Client: My target is an ABM domain-containing protein from Alphaproteobacteria: MSRKPVVRMAELEIDPDTLETYRALLTEEIEASLALEDGVLSLSAVSIRDNPNRIRILEVYADQEAYEAHLRTPHFLKYKNQTAHMVTSLTLIEVDPIAMRAKP

My starting nanobody is: EVQLVESGGGLVQPGGSLRLSCAASGFSDDDPLMSWVRQAPGKGLEWVATINVDIGTIDYVDSVKGRFTISRDNAKKSLYLQMNSLRAEDTAVYYCAKWDELPGGTYRYYRGQGTLVTVSS

Backbone model:
Amino acid sequence: MSRKPVVRMAELEIDPDTLETYRALLTEEIEASLALEDGVLSLSAVSIRDNPNRIRILEVYADQEAYEAHLRTPHFLKYKNQTAHMVTSLTLIEVDPIAMRAKP
Amino acid sequence: EVQLVESGGGLVQPGGSLRLSCAASGFSDDDPLMSWVRQAPGKGLEWVATINVDIGTIDYVDSVKGRFTISRDNAKKSLYLQMNSLRAEDTAVYYCAKWDELPGGTYRYYRGQGTLVTVSS
């Protein structure tokens, strides 16, 4: 049961009053995750044009163990704990990749 | 209907102790995180501590490490915060907070009405 990638789409609504702080914490978490965890293959976060409080994150982990390890890291827990009160809604959607490619 | 009800706040001298309690009801059991957050007068919300009730992991904001202890009674679904060596900067309204899972994979973050802790000579 090893290397079956975990792919998730997160859809967030952020309190506009805290959006700048939220984006800083999200950026820090993404950079730490990619730098420190070999099992975090990709984290891509965007905001909806003209609706900047609407955030979408495509998350790719090497397998279920990598995903579960990510949830226990200090950098993820810092982000989760410090931003929880800024998030008015979070929807997590499991997705199946059709094609996922990036240039080196 | 979800409810979070905090209790145990009060007036205490610097160096003193208080134990806060939170009763939670109506939540799904799908999200294991329970937290304390606080709001000092005229300031924004600050996260204080979180426990993952499924695996027992705990984290604290640096300013309270070694002084505060978060714990949970799993049978009663009660959350506690033991606060020792209290300082004036700990003065705040303290809230317990919890994610609840709604239909369709959506999560909302709830907090109660809070309990006031005043640390003053």
């Amino acid at each position: 049961m090893s290397r079956k990638p975990v792919v998730r789409m997160a859809e967030l609504e952020i309190d506009p009053d805290t959006l700048e702080t939220y984006r800083a914490l999200l950026t820090e978490e993404i950079e730490a995750s990619l730098a420190l965890e070999d099992g975090v293959l990709s984290l891509s976060a965007v905001s909806i044009r003209d609706n900047p409080n609407r955030i979408r994150i495509l998350e790719v982990y090497a397998d279920q163990e990598a995903y579960e390890a990510h949830l226990r890291t200090p950098h993820f827990l810092k982000y989760k704990n410090q931003t929880a009160h800024m998030v008015t809604s979070l929807t997590l959607i499991e997705v199946d990749p059709i094609a996922m490619r990036a240039k080196p | 209907e979800v409810q979070l009800v905090e209790s145990g706040g009060g007036l205490v001298q610097p160096g003193g102790s208080l134990r806060l309690s939170c009763a939670a009801s109506g939540f799904s059991d799908d999200d294991p995180l329970m937290s304390w957050v606080r709001q000092a007068p005229g300031k924004g919300l600050e996260w204080v501590a979180t426990i993952n009730v499924d695996i027992g992991t705990i984290d604290y904001v640096d300013s309270v490490k070694g002084r505060f202890t978060i714990s949970r009674d799993n049978a009663k679904k009660s959350l506690y915060l033991q606060m020792n060596s209290l300082r004036a900067e700990d003065t705040a309204v303290y809230y317990c907070a919890k994610w609840d899972e709604l239909p369709g994979g959506t999560y909302r973050y709830y907090r109660g009405q809070g309990t006031l802790v005043t640390v003053s000579s």

Where do they meet?

Consultant: The structures and binding changes here all come from computation, not measurement. With each chain numbered sequentially, not by an antibody scheme, the site covers a helical region of the target, around Lys80 to His85, and a strand from Leu90 to Leu92. The binder's CDR3 pairs with that strand through the backbones of Gly105 and Tyr107, while its Trp99 and Tyr109 rest against the helical region. So do binder Leu33, Thr50 and the framework residues Leu45 and Trp47.

Client: Thr57 in the binder's CDR2 has no lasting contact. Might tyrosine in place of Thr57 make a weaker binder?

Consultant: A stronger one, in fact, by prediction. The tyrosine lies against target Leu77 and hydrogen-bonds to target Asn81, probably bridging a gap that threonine is too short to cross. This becomes the working design.

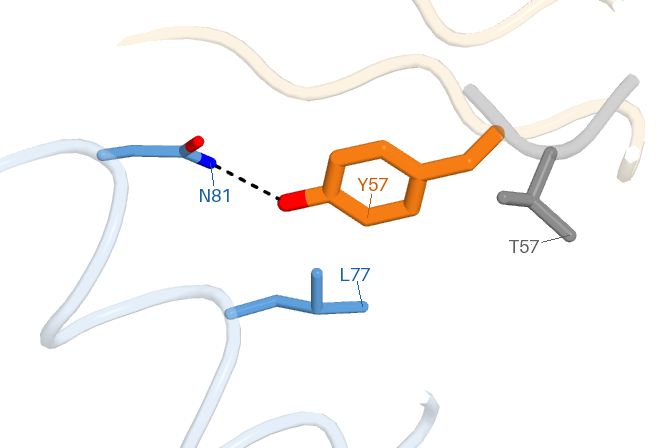
Tyrosine in place of Thr57 near target Leu77 and Asn81, with the old side chain gray, the new one orange and target residues blue. The close-ups each come from a single predicted structure, whose polar contacts are dashed; a bond that most other predictions lack is treated as absent in the text.

Client: Binder Leu33, in CDR1, touches target Lys80 in the starting design but has no steady partner now. Would serine in its place disrupt binding?

Consultant: No, it enhances predicted binding, and the serine is carried forward. It has no steady partner either, so the contacts don't explain the gain.

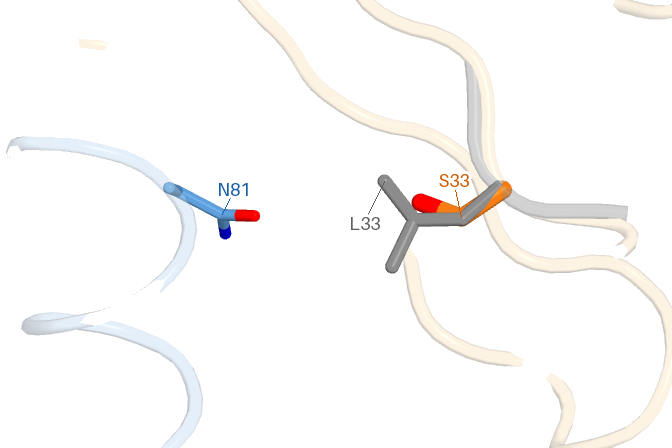
Serine in place of Leu33, with target Asn81.

Client: In CDR3, Thr106 hydrogen-bonds to target Thr91. Does a variant with leucine in place of Thr106 hold on more tightly?

Consultant: Seemingly not; its modelled grip stays similar, so threonine stays. Leucine only grazes target Ser89, Leu90 and Thr91, and binder Thr50 loses its hydrogen bond to target Asn81. Neither lost bond appears essential.

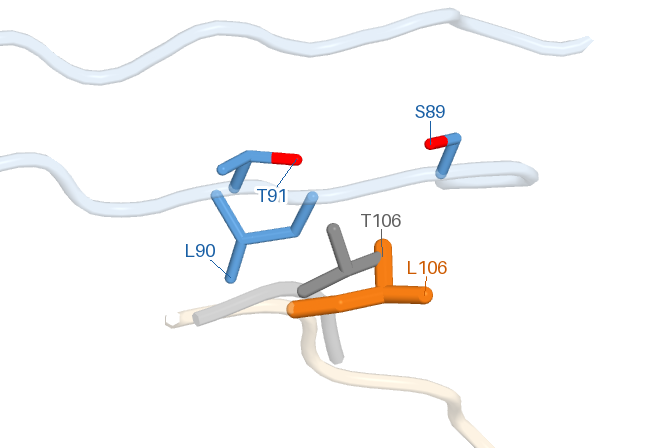
Leucine in place of Thr106, beside target Ser89, Leu90 and Thr91.

Client: What is the expected outcome of tryptophan in place of Tyr107, whose ring lies on target Leu90 and Leu92?

Consultant: Probably unchanged binding, so the working design keeps tyrosine. Tryptophan covers the same leucines and retains the backbone bond to Leu90, suggesting that either ring suits this greasy patch. Elsewhere, target Lys80 gains a salt bridge to binder Asp31 but loses contact with binder Trp99, and the binder's Thr50 bond goes.

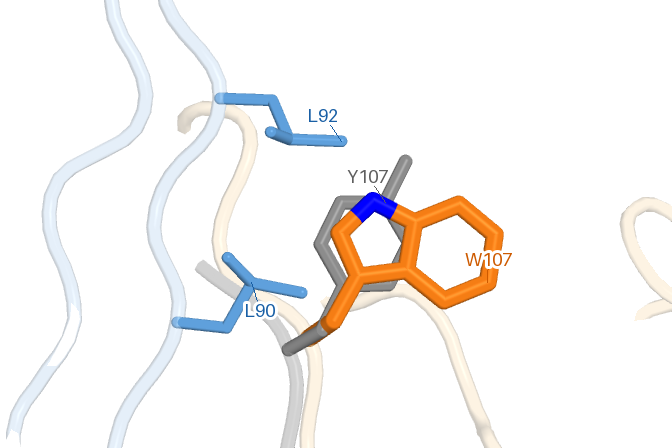
Tryptophan in place of Tyr107, with target Leu90 and Leu92.

Client: Could you tell me if lysine in place of Thr106, the partner of target Thr91, weakens the binder?

Consultant: It is predicted to be no weaker, just equivalent, and isn't adopted here. Lysine leans on Thr91 without a hydrogen bond, and the binder's Thr50 bond is again absent. Its long chain may be an adequate substitute.

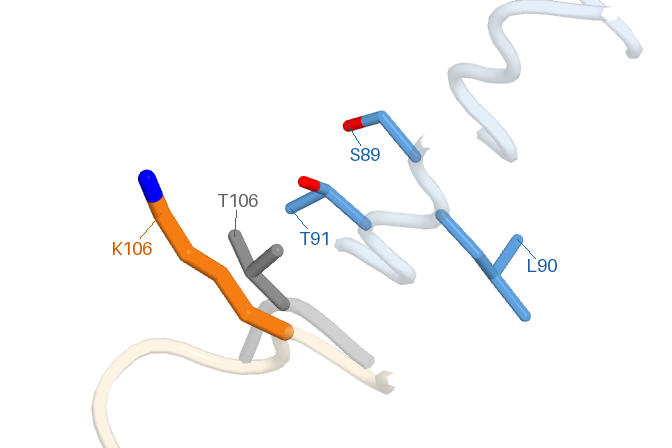
Lysine in place of Thr106, beside target Ser89, Leu90 and Thr91.

Client: Ile55 in CDR2 rests against target Arg72. Would valine in place of Ile55 disrupt binding?

Consultant: No, computed binding looks undisturbed, and the working design stays as it is. Valine still reaches Arg72, which may be all this position needs. Binder Trp47 loses its contact with target Asn81, and binder Thr50 and Tyr57 their hydrogen bonds to it. Meanwhile Tyr57 meets target Pro74, and binder Asp31 pairs with target Lys80.

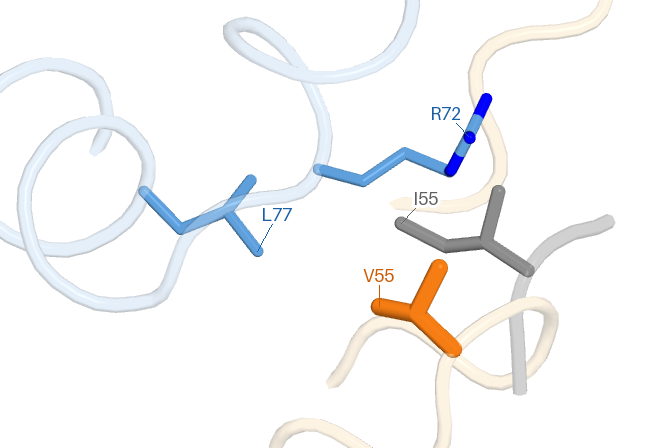
Valine in place of Ile55, with target Arg72 and Leu77.

Client: With glutamate in place of Ile55, next to that same arginine, does the binder hold on more tightly?

Consultant: Seemingly not; its predicted grip loosens greatly, so isoleucine stays. Glutamate finds no stable partner despite the nearby positive charge, and binder Leu45 loses a backbone hydrogen bond with target His85. The likely lesson is that the arginine serves here as a packing surface, where a carboxylate would give up water for little return.

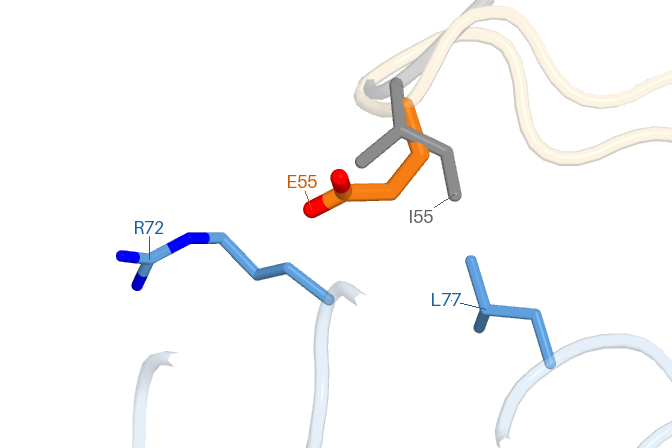
Glutamate in place of Ile55, with the earlier binder overlaid on the new pose near target Arg72 and Leu77.

Client: Binder Gly104 brushes target Thr91, binder Thr106 bonds to it, and binder Tyr109 covers target Ala84 and His85. What should I expect from aspartate in place of Gly104, valine in place of Thr106 and lysine in place of Tyr109?

Consultant: Probably much diminished binding, and the variant is set aside. The prediction gives no reliable arrangement of the complex, so there are no new contacts to describe. Losing an aromatic ring or a flexible glycine could matter, but no single change can be blamed.

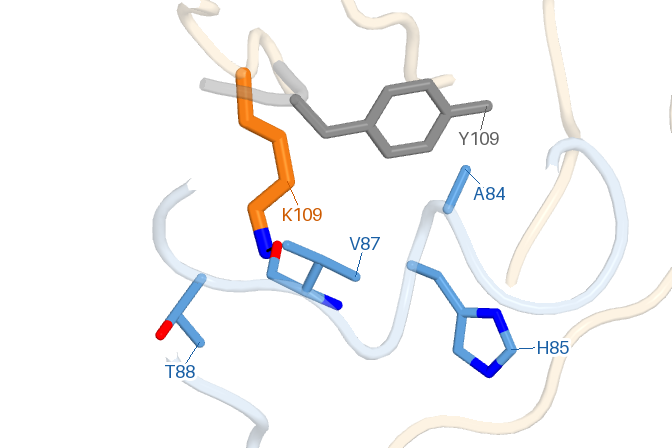
Lysine in place of Tyr109, with target Ala84, His85, Val87 and Thr88.

Client: I wonder whether glutamate in place of Thr106, which bonds to target Thr91, makes a weaker binder.

Consultant: Not weaker, just equivalent in the predictions, so threonine remains. Glutamate skims target Leu90 and Thr91, and the hydrogen bonds from binder positions 106 and 50 disappear. This position seems to tolerate either charge.

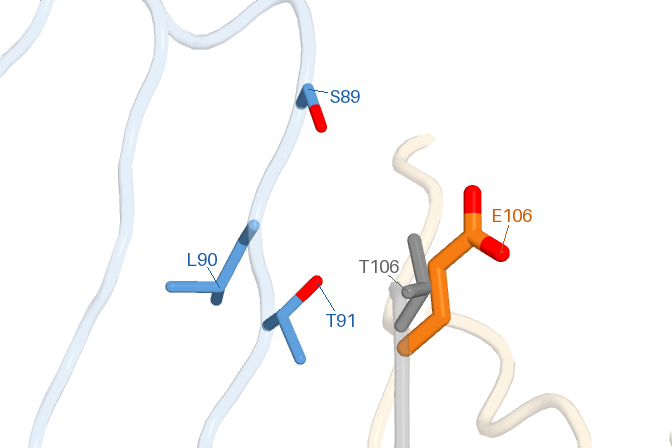
Glutamate in place of Thr106, beside target Ser89, Leu90 and Thr91.

Client: Gly56 in CDR2 makes no consistent contact. Would aspartate in place of Gly56 disrupt binding?

Consultant: No, modelled binding looks undisturbed. Aspartate also stays clear of the target, presumably leaving little to gain or lose. The working design keeps glycine.

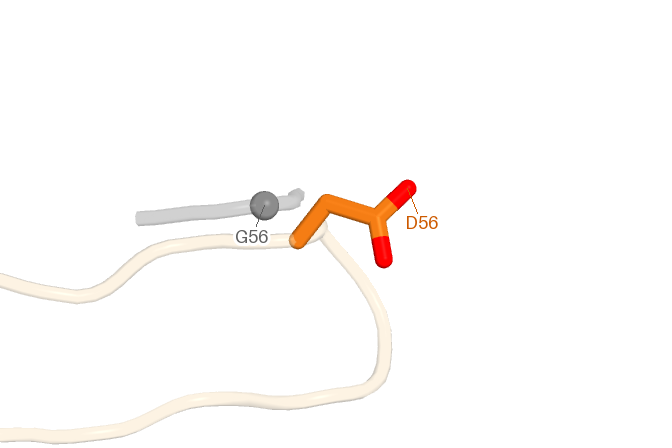
Aspartate in place of Gly56, with no target residue near enough to show.

Client: Take tyrosine in place of Thr50, asparagine in place of Tyr57 and histidine in place of Tyr109. The first two old residues bond to target Asn81, the second also touches target Leu77, and the third covers target Ala84 and His85. Does this variant hold on more tightly?

Consultant: Seemingly not; its computed grip loosens sharply, and it is dropped. All three new side chains touch the old partners, but both hydrogen bonds to Asn81 vanish, as does the one between binder Leu45 and target His85. The new histidine bonds to the backbone of target Ala84, and binder Val37 and Ile55 reach target His85 and Leu77, respectively. These gains apparently fail to compensate, though the changes can't be judged separately.

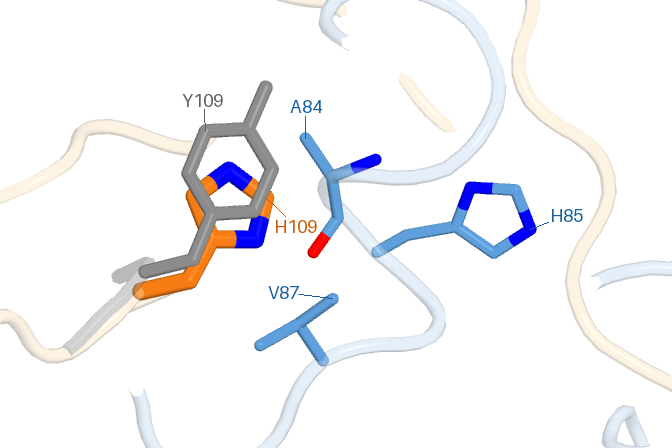
Histidine in place of Tyr109, with target Ala84, His85 and Val87.

Client: What is the expected outcome of serine in place of Thr106, given its bond to target Thr91?

Consultant: Probably unchanged binding, so it isn't taken up. Serine preserves the hydrogen bond, and threonine's extra methyl group seems to add little.

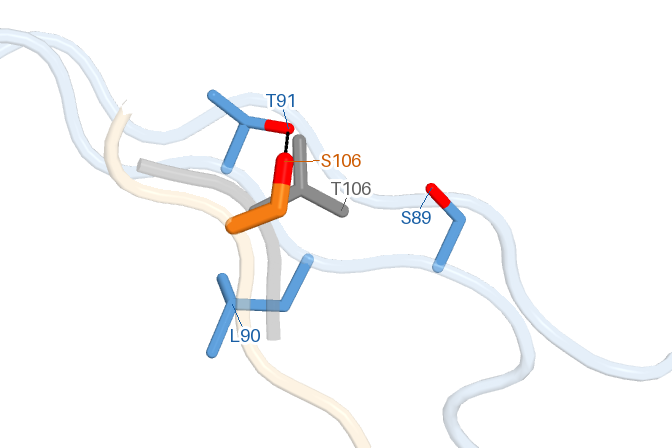
Serine in place of Thr106, beside target Ser89, Leu90 and Thr91.

Client: Is the binder weaker with isoleucine in place of Tyr57, threonine in place of Gly104 and histidine in place of Tyr107? On the target, the first position currently engages Leu77 and Asn81, the second grazes Thr91, and the third covers Leu90 and Leu92.

Consultant: Yes, it is predicted to be weaker, and none of these is kept. Isoleucine retains Leu77 but cannot bond to Asn81, and threonine has no steady contact. Histidine holds Leu90 but misses Leu92, which also loses its backbone bond to binder Gly105. Looser strand pairing may contribute, but the cause isn't isolated.

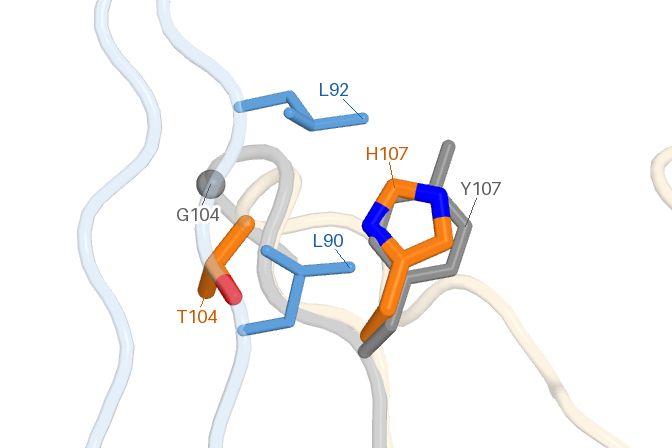
Histidine in place of Tyr107 and threonine in place of Gly104, with target Leu90 and Leu92.

Client: Would combining valine in place of Ile55, lysine in place of Thr106 and tryptophan in place of Tyr107 disrupt binding? The old residues meet the target's Arg72, Thr91 and two strand leucines, respectively.

Consultant: No, it enhances predicted binding, and this becomes the working design, although each change alone makes little difference. Valine and tryptophan keep the old contacts, while lysine only brushes the strand. Binder Tyr57 gains target Pro74 and a hydrogen bond to the backbone of target Lys78, and binder Trp99 bonds to the backbone of target Lys80. Target Asn81 loses its bonds to binder Thr50 and Tyr57 and its contact with binder Trp47. The gain may come from a resettling of the whole interface.

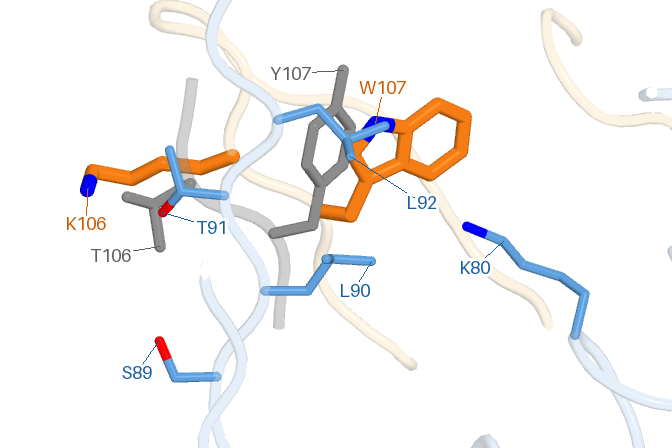
Tryptophan in place of Tyr107 and lysine in place of Thr106, with target Lys80 and Ser89 through Leu92.

Client: Binder Ser33 and Ser35 lightly touch target Asn81, the former also Leu77, and binder Val55 rests on target Arg72. Does the hold tighten with threonine in place of Ser33, leucine in place of Ser35 and leucine in place of Val55?

Consultant: Seemingly not; the predicted hold is far looser, so the working design stands. No trustworthy bound structure emerges. All three side chains grow, so crowding is plausible, but there are no contacts to confirm it.

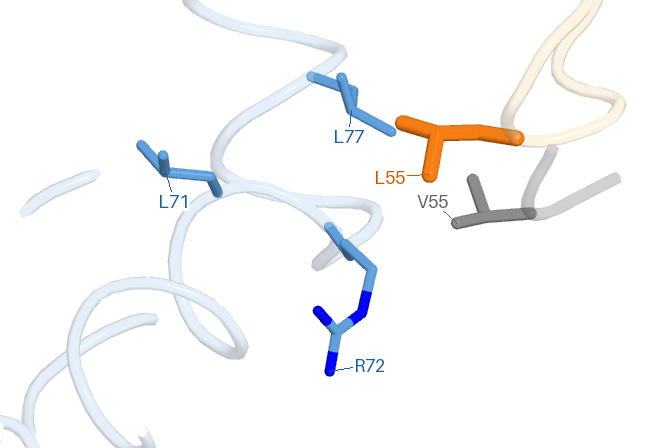
Leucine in place of Val55, with target Leu71, Arg72 and Leu77.

Client: What is the expected outcome of arginine in place of Tyr57, which now lies on target Pro74 and Leu77 and bonds to the backbone of target Lys78?

Consultant: Probably diminished binding, so tyrosine stays. Arginine keeps only Pro74. Binder Trp99 loses both its packing and its bond with target Lys80, although binder Asp31 pairs with that lysine and binder Trp47 regains target Asn81. A flexible, charged chain probably fits this surface less well than a flat ring tipped with a hydroxyl.

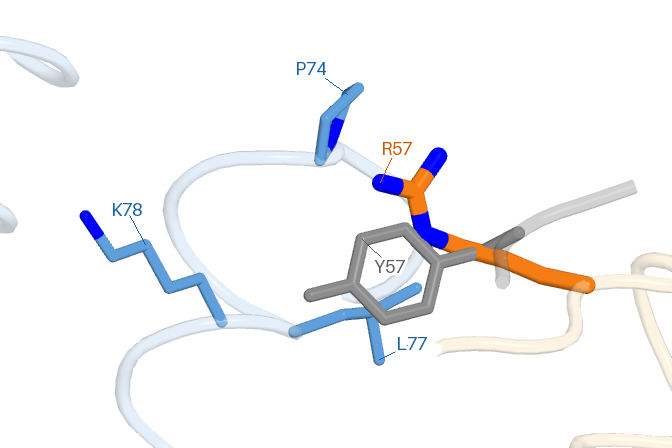
Arginine in place of Tyr57, with target Pro74, Leu77 and Lys78.

Client: Which design comes out best overall?

Consultant: The one carrying Ser33, Val55, Tyr57, Lys106 and Trp107: EVQLVESGGGLVQPGGSLRLSCAASGFSDDDPSMSWVRQAPGKGLEWVATINVDVGYIDYVDSVKGRFTISRDNAKKSLYLQMNSLRAEDTAVYYCAKWDELPGGKWRYYRGQGTLVTVSS

It is predicted to bind far better than the start, with a confidently modelled interface.

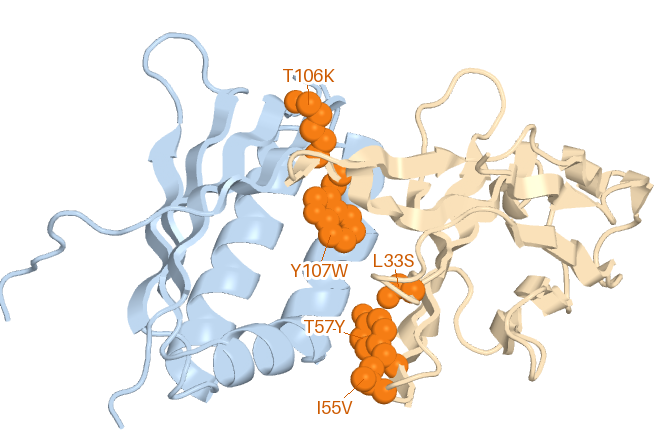
The whole final complex, with the target pale blue, the binder pale orange and side chains that differ from the start as orange spheres.

Client: So what does this target want from a binder?

Consultant: Along the target's strand, the predictions favor backbone pairing from binder positions 105 and 107, with a large aromatic at 107 over target Leu90 and Leu92. Binder position 106 accepts every side chain tried alone.

On the helical region, they favor binder Tyr57 against target Pro74 and Leu77, binder Trp99 among target Lys80, Ala84 and Val87, and binder Tyr109 over target Ala84 and His85. Binder position 55 suits valine or isoleucine against target Arg72, and 33 does better with serine than leucine. Binder Leu45, Trp47 and Thr50 complete the surface, though none is varied alone.

The predictions argue against glutamate at 55 and arginine at 57. Less specifically, they disfavor combinations that replace the binder's interface tyrosines with smaller or charged residues, or that enlarge positions 33, 35 and 55 together.